Client: Which surface of the target, a bacterial PilZ domain-containing protein, does my nanobody cover?

Target: MVYLCIDEEKNKIIQGMGRTLNVSEGGILLETHVPIDPRHTLLLTIAMEEDLMHFKGRIAHSREREDGKFESGVEFLEMDKQKRRFLSQYMIIFKGQENTSSDEDLELT

Starting nanobody: QVQLVESGGGLVQAEGSLRLSCLVSGDAGIIIELGWYRQAPGKQREFVARIVFDVFIQYADSVRGRFTISKDNSKKTLYLQMGSLQPEDTAVYYCRLEEDDSYWGQGTQVTVSS

Folding the sequences together gives this model.
């Protein structure tokens, strides 16, 4: 997916490509090679084949990993029916690729 | 306010080439997408090619390998280089810009003769 960070005055700060680490109805966990300032607004574009949807988000949390990459939790803003429908399809594809996951009720403490 | 003006359409033989231009004028905010769409007679408008955040380029399957989208920021112009044209490429081609709002040009006719 691709992203663009803008400041409070709508100046372009940084843009790039990122990797989805996790996704939900309310947000996305994004991996990037550079830090994203939590005070900036994040514009996101997600593509599924020829289908493409633009999203707006704010940074809820961010951290640097030991490997020097950055993880940012992004909360989606200004969602509508079309964006939610697209996101639901994206979540199905993403979760199907991620794993069969945890049907074990006693994973851990 | 943003205005889009397409040019470069015309009549061309099958297997021929054509280059479309789209001049972007006015004050655009943060541009999310610049792209080309087309509408053939009796059909719905369809996606052709787009550039997102100046880094992501996408093509419709029907034109991949034959068409190339590009832009020249100094001239504020979006281009579509069309090669290996076929009669089914005949359509009105529209330039689109998306920021907070979507903007469309008036279109340019491309006609490919057999």
């Amino acid at each position: 997916m691709v992203y663009l960070c803008i400041d409070e005055e709508k100046n372009k700060i940084i843009q790039g490509m990122g990797r989805t680490l996790n996704v939900s109805e309310g947000g996305i966990l994004l991996e990037t090679h550079v830090p994203i300032d939590p005070r900036h607004t994040l514009l996101l574009t997600i593509a599924m084949e020829e289908d493409l949807m633009h999203f707006k988000g704010r940074i809820a949390h961010s951290r640097e990993r030991e490997d020097g990459k950055f993880e940012s939790g992004v909360e989606f803003l200004e969602m509508d029916k079309q964006k939610r429908r697209f996101l639901s399809q994206y979540m199905i594809i993403f979760k199907g690729q991620e794993n069969t996951s945890s049907d074990e009720d006693l994973e851990l403490t | 306010q943003v205005q889009l003006v397409e040019s470069g359409g015309g009549l061309v033989q099958a297997e021929g080439s054509l280059r479309l231009s789209c001049l972007v004028s006015g004050d655009a905010g943060i541009i999310i997408e610049l792209g080309w769409y087309r509408q053939a007679p009796g059909k719905q408008r369809e996606f052709v090619a787009r550039i997102v955040f100046d880094v992501f380029i996408q093509y419709a399957d029907s034109v991949r390998g034959r068409f190339t989208i590009s832009k020249d920021n100094s001239k504020k112009t979006l281009y579509l280089q069309m090669g290996s044209l076929q009669p089914e490429d005949t359509a009105v081609y529209y330039c689109r810009l998306e920021e907070d709002d979507s903007y469309w040009g008036q279109g340019t006719q491309v006609t490919v003769s057999s």

Consultant: Mainly a face of beta strands, including target Val2, Leu4, Leu43, Thr45, Leu52 and His54, bordered by charged loops. Numbering is sequential along each chain, not by an antibody scheme. All structures and binding outcomes here are computed, not measured.

Client: The first round changes binder Ile30 to Asp, Val52 to Leu and Phe53 to Thr. In CDR1, Ile30 touches target Ile6, Lys10 and Lys12. In CDR2, Val52 meets target Thr45, while Phe53 covers Val2, Tyr3, Leu4 and Leu43. What would you anticipate?

Consultant: A predicted decline, with no reliable placement of the binder. Losing nonpolar surface may matter, but no single change can be blamed.

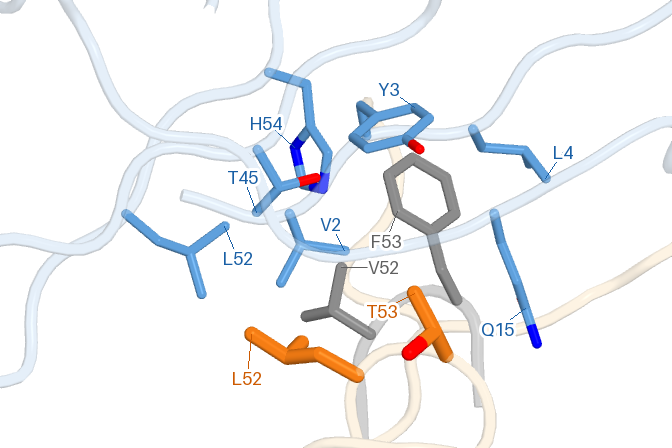
Phe53 to Thr and Val52 to Leu near target Val2, Leu4 and Thr45, with old side chains gray, new ones orange and target residues blue. These views use one predicted model apiece and draw its polar contacts as dashes; the discussion ignores those that don't recur across predictions.

Client: Asp54 in CDR2 forms a salt bridge with target Lys12. Is Asp54 to Phe worth synthesizing?

Consultant: No, it is predicted to bind far worse, and the pose becomes uncertain. A bulky, uncharged ring probably cannot replace that charge pairing.

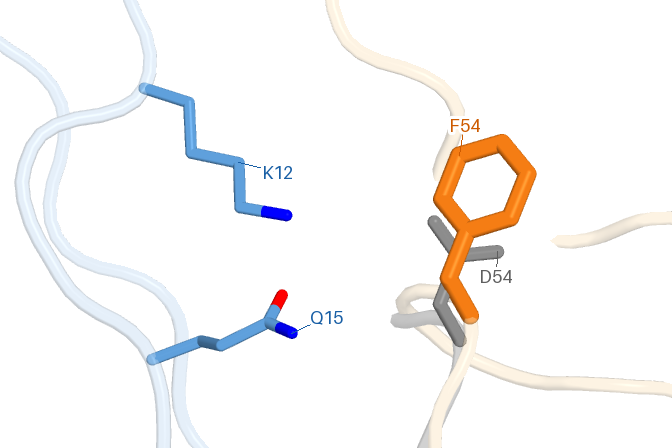
Asp54 to Phe near target Lys12 and Gln15.

Client: Verdict on Val52 to Ile, at the contact with target Thr45?

Consultant: Beneficial, by prediction, making this the best design so far. Ile keeps Thr45 and also reaches target Leu52. Its extra carbon probably fills space while preserving Val's branched shape.

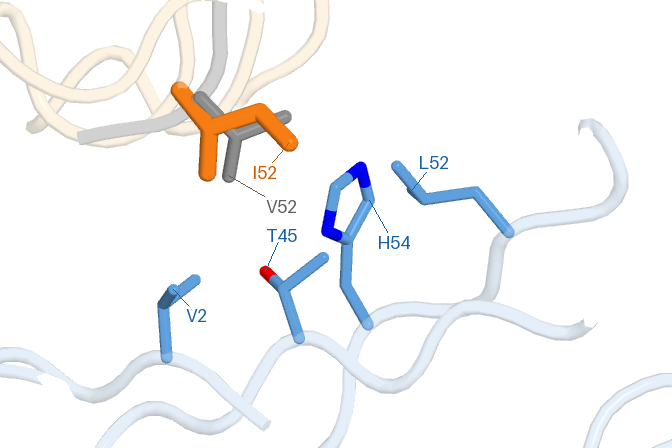
Val52 to Ile near target Thr45 and Leu52.

Client: Arg50 in CDR2 hydrogen-bonds to target Glu50's backbone and, like Ile52, touches target Leu52. Phe56 lies against target Val2, Gln15 and Gly16. Are Arg50 to His, Ile52 to Val and Phe56 to Tyr tolerated together?

Consultant: No, predicted affinity falls sharply, leaving no trustworthy pose. The round undoes the previous gain and shortens a hydrogen-bond donor, but the effects cannot be separated.

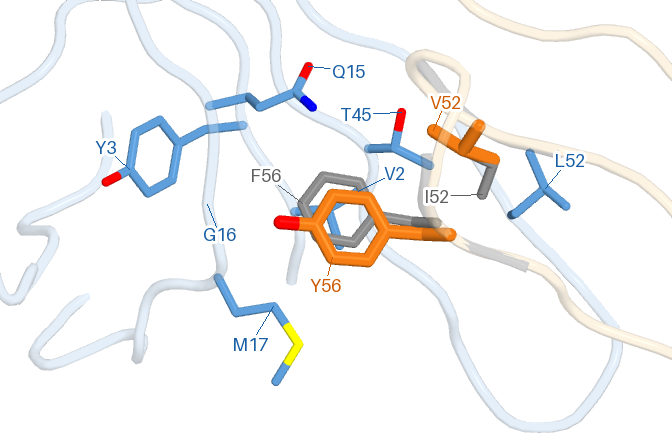
Phe56 to Tyr and Ile52 to Val near target Val2, Gly16, Thr45 and Leu52.

Client: Phe53 spans target Val2 to Leu4 and Leu43 to Thr45. Before I order Phe53 to Ser, does it hurt?

Consultant: Yes, modelled binding suffers. Ser makes a backbone hydrogen bond to target Gln15, and binder Val55 gains target Val2, Gly16 and Met17, apparently too little here to replace the ring.

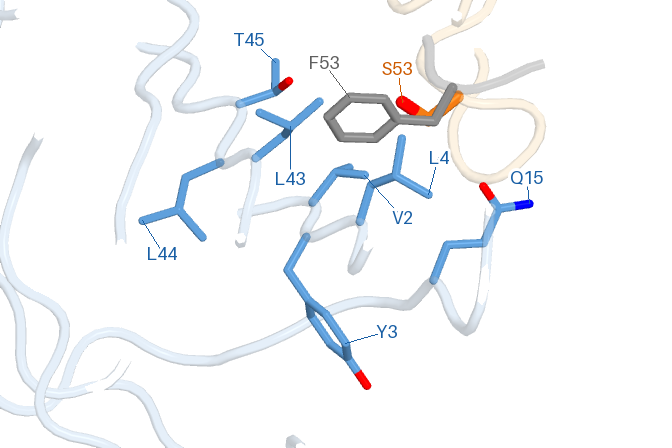
Phe53 to Ser near target Val2, Leu4, Gln15 and Leu43.

Client: Ile52 sits against target Thr45 and Leu52. Ile52 to Thr: good idea or bad?

Consultant: Bad; predicted binding drops steeply, with no dependable pose. Thr is about Val's size but carries a hydroxyl, so this spot probably needs a nonpolar group.

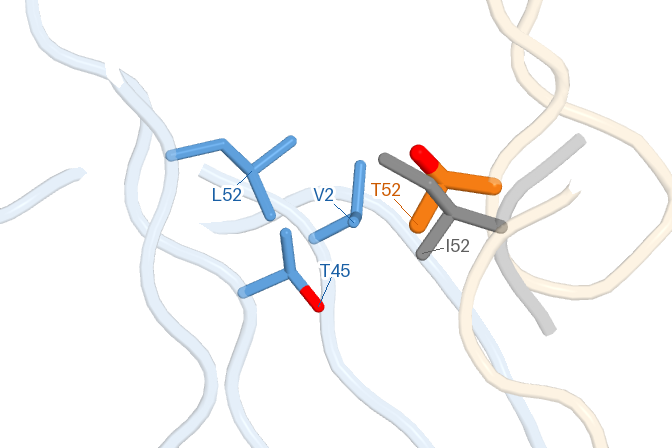
Ile52 to Thr near target Val2, Thr45 and Leu52.

Client: Ile30 rests on target Lys10. What would you expect from Ile30 to Met?

Consultant: A large predicted decline, and the binder's placement is unclear. Both residues are nonpolar, so compact branching may matter, though the contacts do not explain so large a loss.

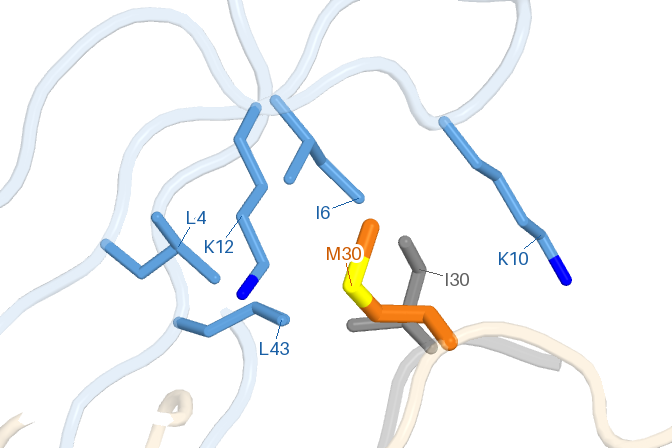
Ile30 to Met near target Ile6, Lys10 and Lys12.

Client: Ile32 in CDR1 touches target His54. Is Ile32 to Leu worth making?

Consultant: Yes, it is expected to bind better and becomes the best design so far. Leu touches the same histidine, so any better fit from moving the branch is an inference.

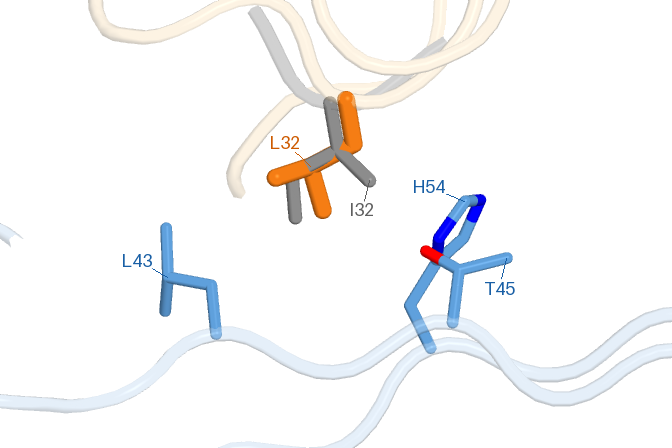
Ile32 to Leu near target Leu43, Thr45 and His54.

Client: Phe56 now covers target Val2, Gly16 and Met17. Your verdict on Phe56 to Ala?

Consultant: Neutral in the prediction, so Phe stays. Ala only grazes Val2, but binder Ile52 picks up that residue and Phe53 gains target Leu44 and a backbone bond to Gln15. The neighbors may compensate.

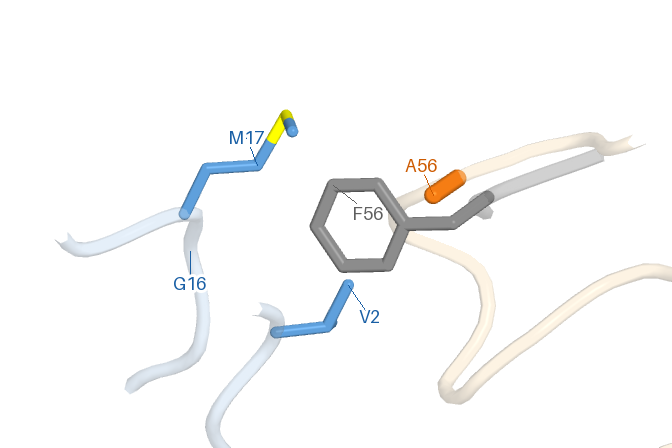
Phe56 to Ala near target Val2, Gly16 and Met17.

Client: Val55 in CDR2 just brushes target Gln15, while Phe53 and Phe56 both lean on target Val2 and its surroundings. Are Phe53 to Ser, Val55 to Ile and Phe56 to Glu tolerated together?

Consultant: No, computed affinity is lost. Ile55 spreads over target Val2, Gln15, Gly16 and Met17, but Glu56 makes little contact. The pose shifts, breaking hydrogen bonds from binder Glu33 and Gln58. Removing both rings while adding a charge may cost too much.

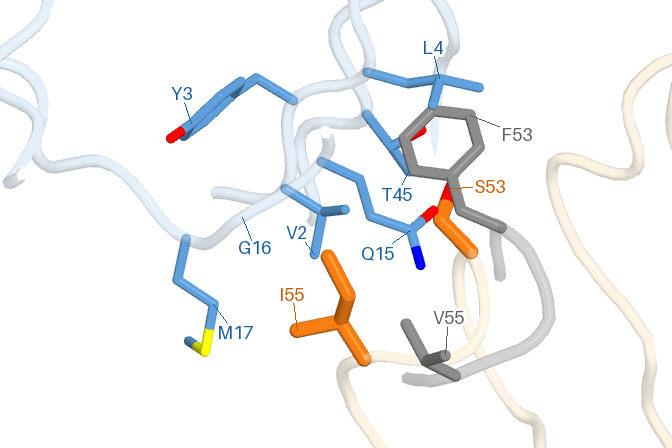
Phe53 to Ser and Val55 to Ile near target Val2, Gln15, Gly16 and Met17.

Client: Does Val55 to Ile alone hurt, given Val's faint contact with target Gln15?

Consultant: Yes, predicted binding weakens. Ile reaches target Val2, Gln15 and Gly16, but binder Phe56 loses Gly16. The neighbors may compete for room in this setting.

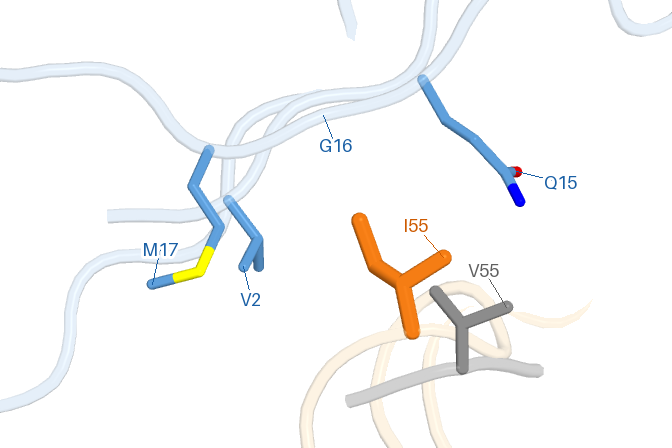
Val55 to Ile near target Val2, Gln15 and Gly16.

Client: With Leu32 in place, Phe53 still covers target Val2, Leu4 and Leu43. Is Phe53 to Ser a good or bad idea now?

Consultant: Bad; computed binding drops. Ser's backbone bonds to target Gln15, but binder Ile30 loses target Lys10 and Glu33 loses its bond to target His54. Val55 gains some contact, probably too little to offset the missing ring.

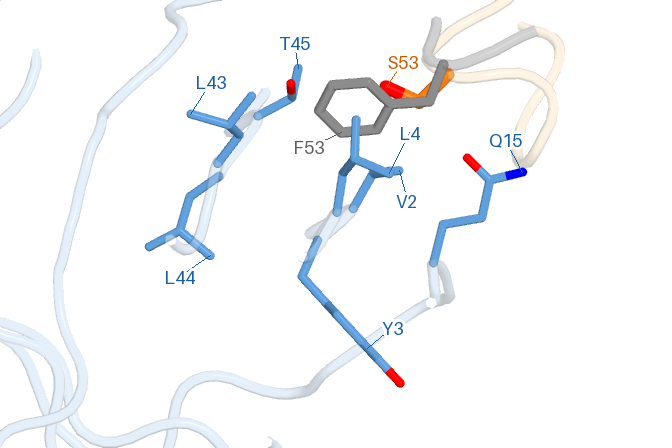
Phe53 to Ser near target Tyr3, Leu4, Gln15 and Thr45.

Client: Leu32 and CDR3's Glu98 touch target His54, and Arg50 engages target Glu50 and Leu52. What do you anticipate from Leu32 to Phe, Arg50 to Val and Glu98 to Ser?

Consultant: A predicted decline. Phe32 adds target Leu43 and Lys56, but Val50 cannot make Arg's hydrogen bond and Ser98 hardly reaches His54. The pose shifts, bringing binder Glu46 near the like-charged target Glu50. Any of these could contribute.

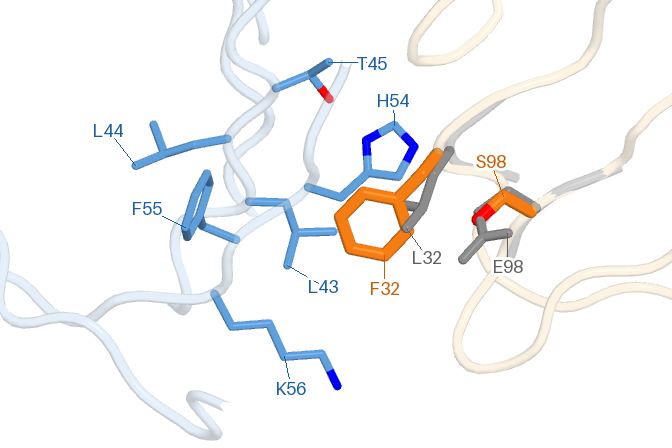
Leu32 to Phe and Glu98 to Ser near target Leu43, His54 and Lys56.

Client: Glu33 in CDR1 hydrogen-bonds to target His54, Phe53 covers the patch around target Leu4, and Val55 skims target Gln15. Is Glu33 to Ala with Phe53 to Ser and Val55 to Ile worth synthesizing?

Consultant: Yes, binding is predicted to improve, making it the best design so far. Ala33 lightly touches target Leu52 and His54, Ser53's backbone bonds to Gln15, and Ile55 covers Val2, Gln15, Gly16 and Met17. The pose shifts, bringing binder Leu32 onto target Leu43 and Glu98 onto target Leu52.

Ser53 and Ile55 each lose ground alone, so the smaller side chains may let the binder settle where Ile55 fits. Ala33 is never tried separately, so credit goes to the combination.

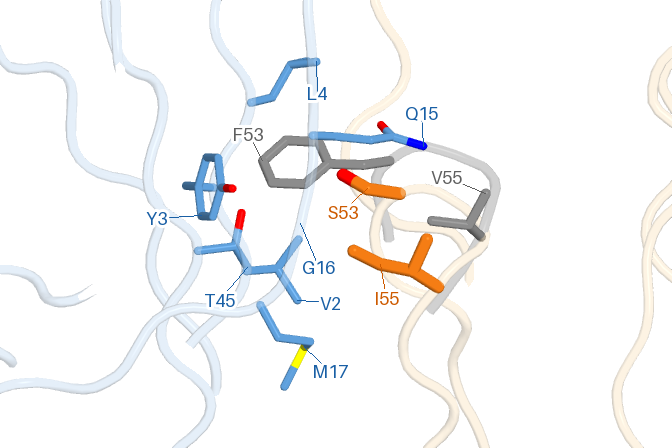
Phe53 to Ser and Val55 to Ile near target Val2, Leu4, Gln15 and Met17.

Client: Phe56 now touches target Val2 and Met17. Verdict on Phe56 to Leu?

Consultant: Neutral, as modelled, and Phe is kept. Leu retains only Val2. As with Ala, the ring appears dispensable.

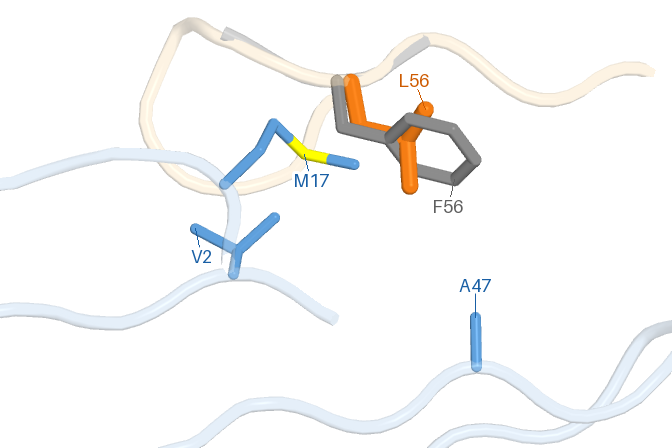
Phe56 to Leu near target Val2, Met17 and Ala47.

Client: Glu98 lies against target Leu52 and makes a backbone hydrogen bond with target His54. Is Glu98 to Tyr tolerated?

Consultant: No, predicted affinity falls a long way. Tyr keeps both contacts and binder Arg96 gains a salt bridge to target Asp51, but binder Ile30 loses target Lys10, while Phe47 and Arg50 lose target Glu50. The ring may disturb the wider fit, though that only partly explains the drop.

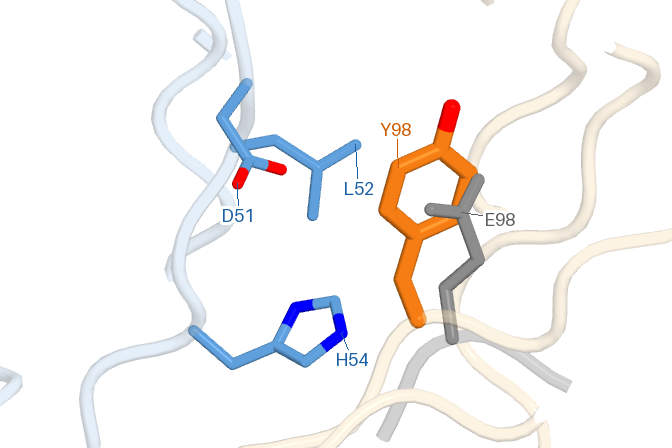
Glu98 to Tyr near target Asp51, Leu52 and His54.

Client: Which design is best overall?

Consultant: The one carrying Ile32 to Leu, Glu33 to Ala, Val52 to Ile, Phe53 to Ser and Val55 to Ile. It is predicted to bind far better than the start, with moderate confidence in its interface.

Final nanobody: QVQLVESGGGLVQAEGSLRLSCLVSGDAGIILALGWYRQAPGKQREFVARIISDIFIQYADSVRGRFTISKDNSKKTLYLQMGSLQPEDTAVYYCRLEEDDSYWGQGTQVTVSS

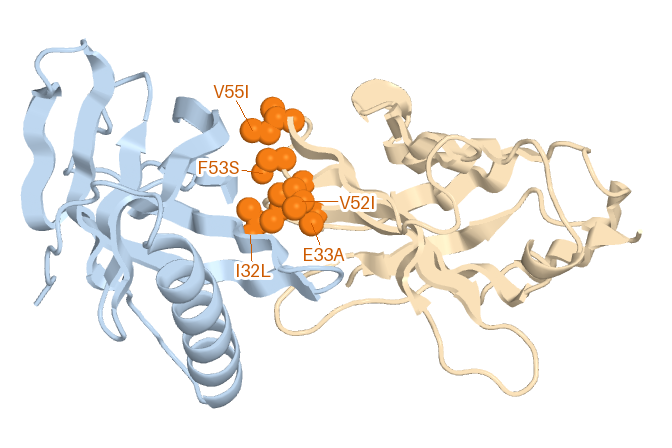
The whole final complex, with the target pale blue, the binder pale orange and side chains that differ from the start as orange spheres.

Client: What does this target want from a binder?

Consultant: The predictions favor branched, nonpolar side chains: Ile30 against target Ile6 and Lys10, Leu32 against Leu43 and His54, and Ile52 against Val2 and Thr45. Ile55 over target Gln15 to Met17 is favored only together with the small Ala33 and Ser53; otherwise Phe53 and Val55 fare better. Position 56 accepts smaller nonpolar residues.

Around these, the best model has binder Arg50 and Gln58 bonding to the backbone of target Glu50 and Glu49, Glu98 engaging target Leu52 and His54, and Asp100 pairing with target Lys83. The predictions favor keeping Asp54 too, and argue against Met at 30, polar Thr at 52, and the aromatics tried at 54 and 98.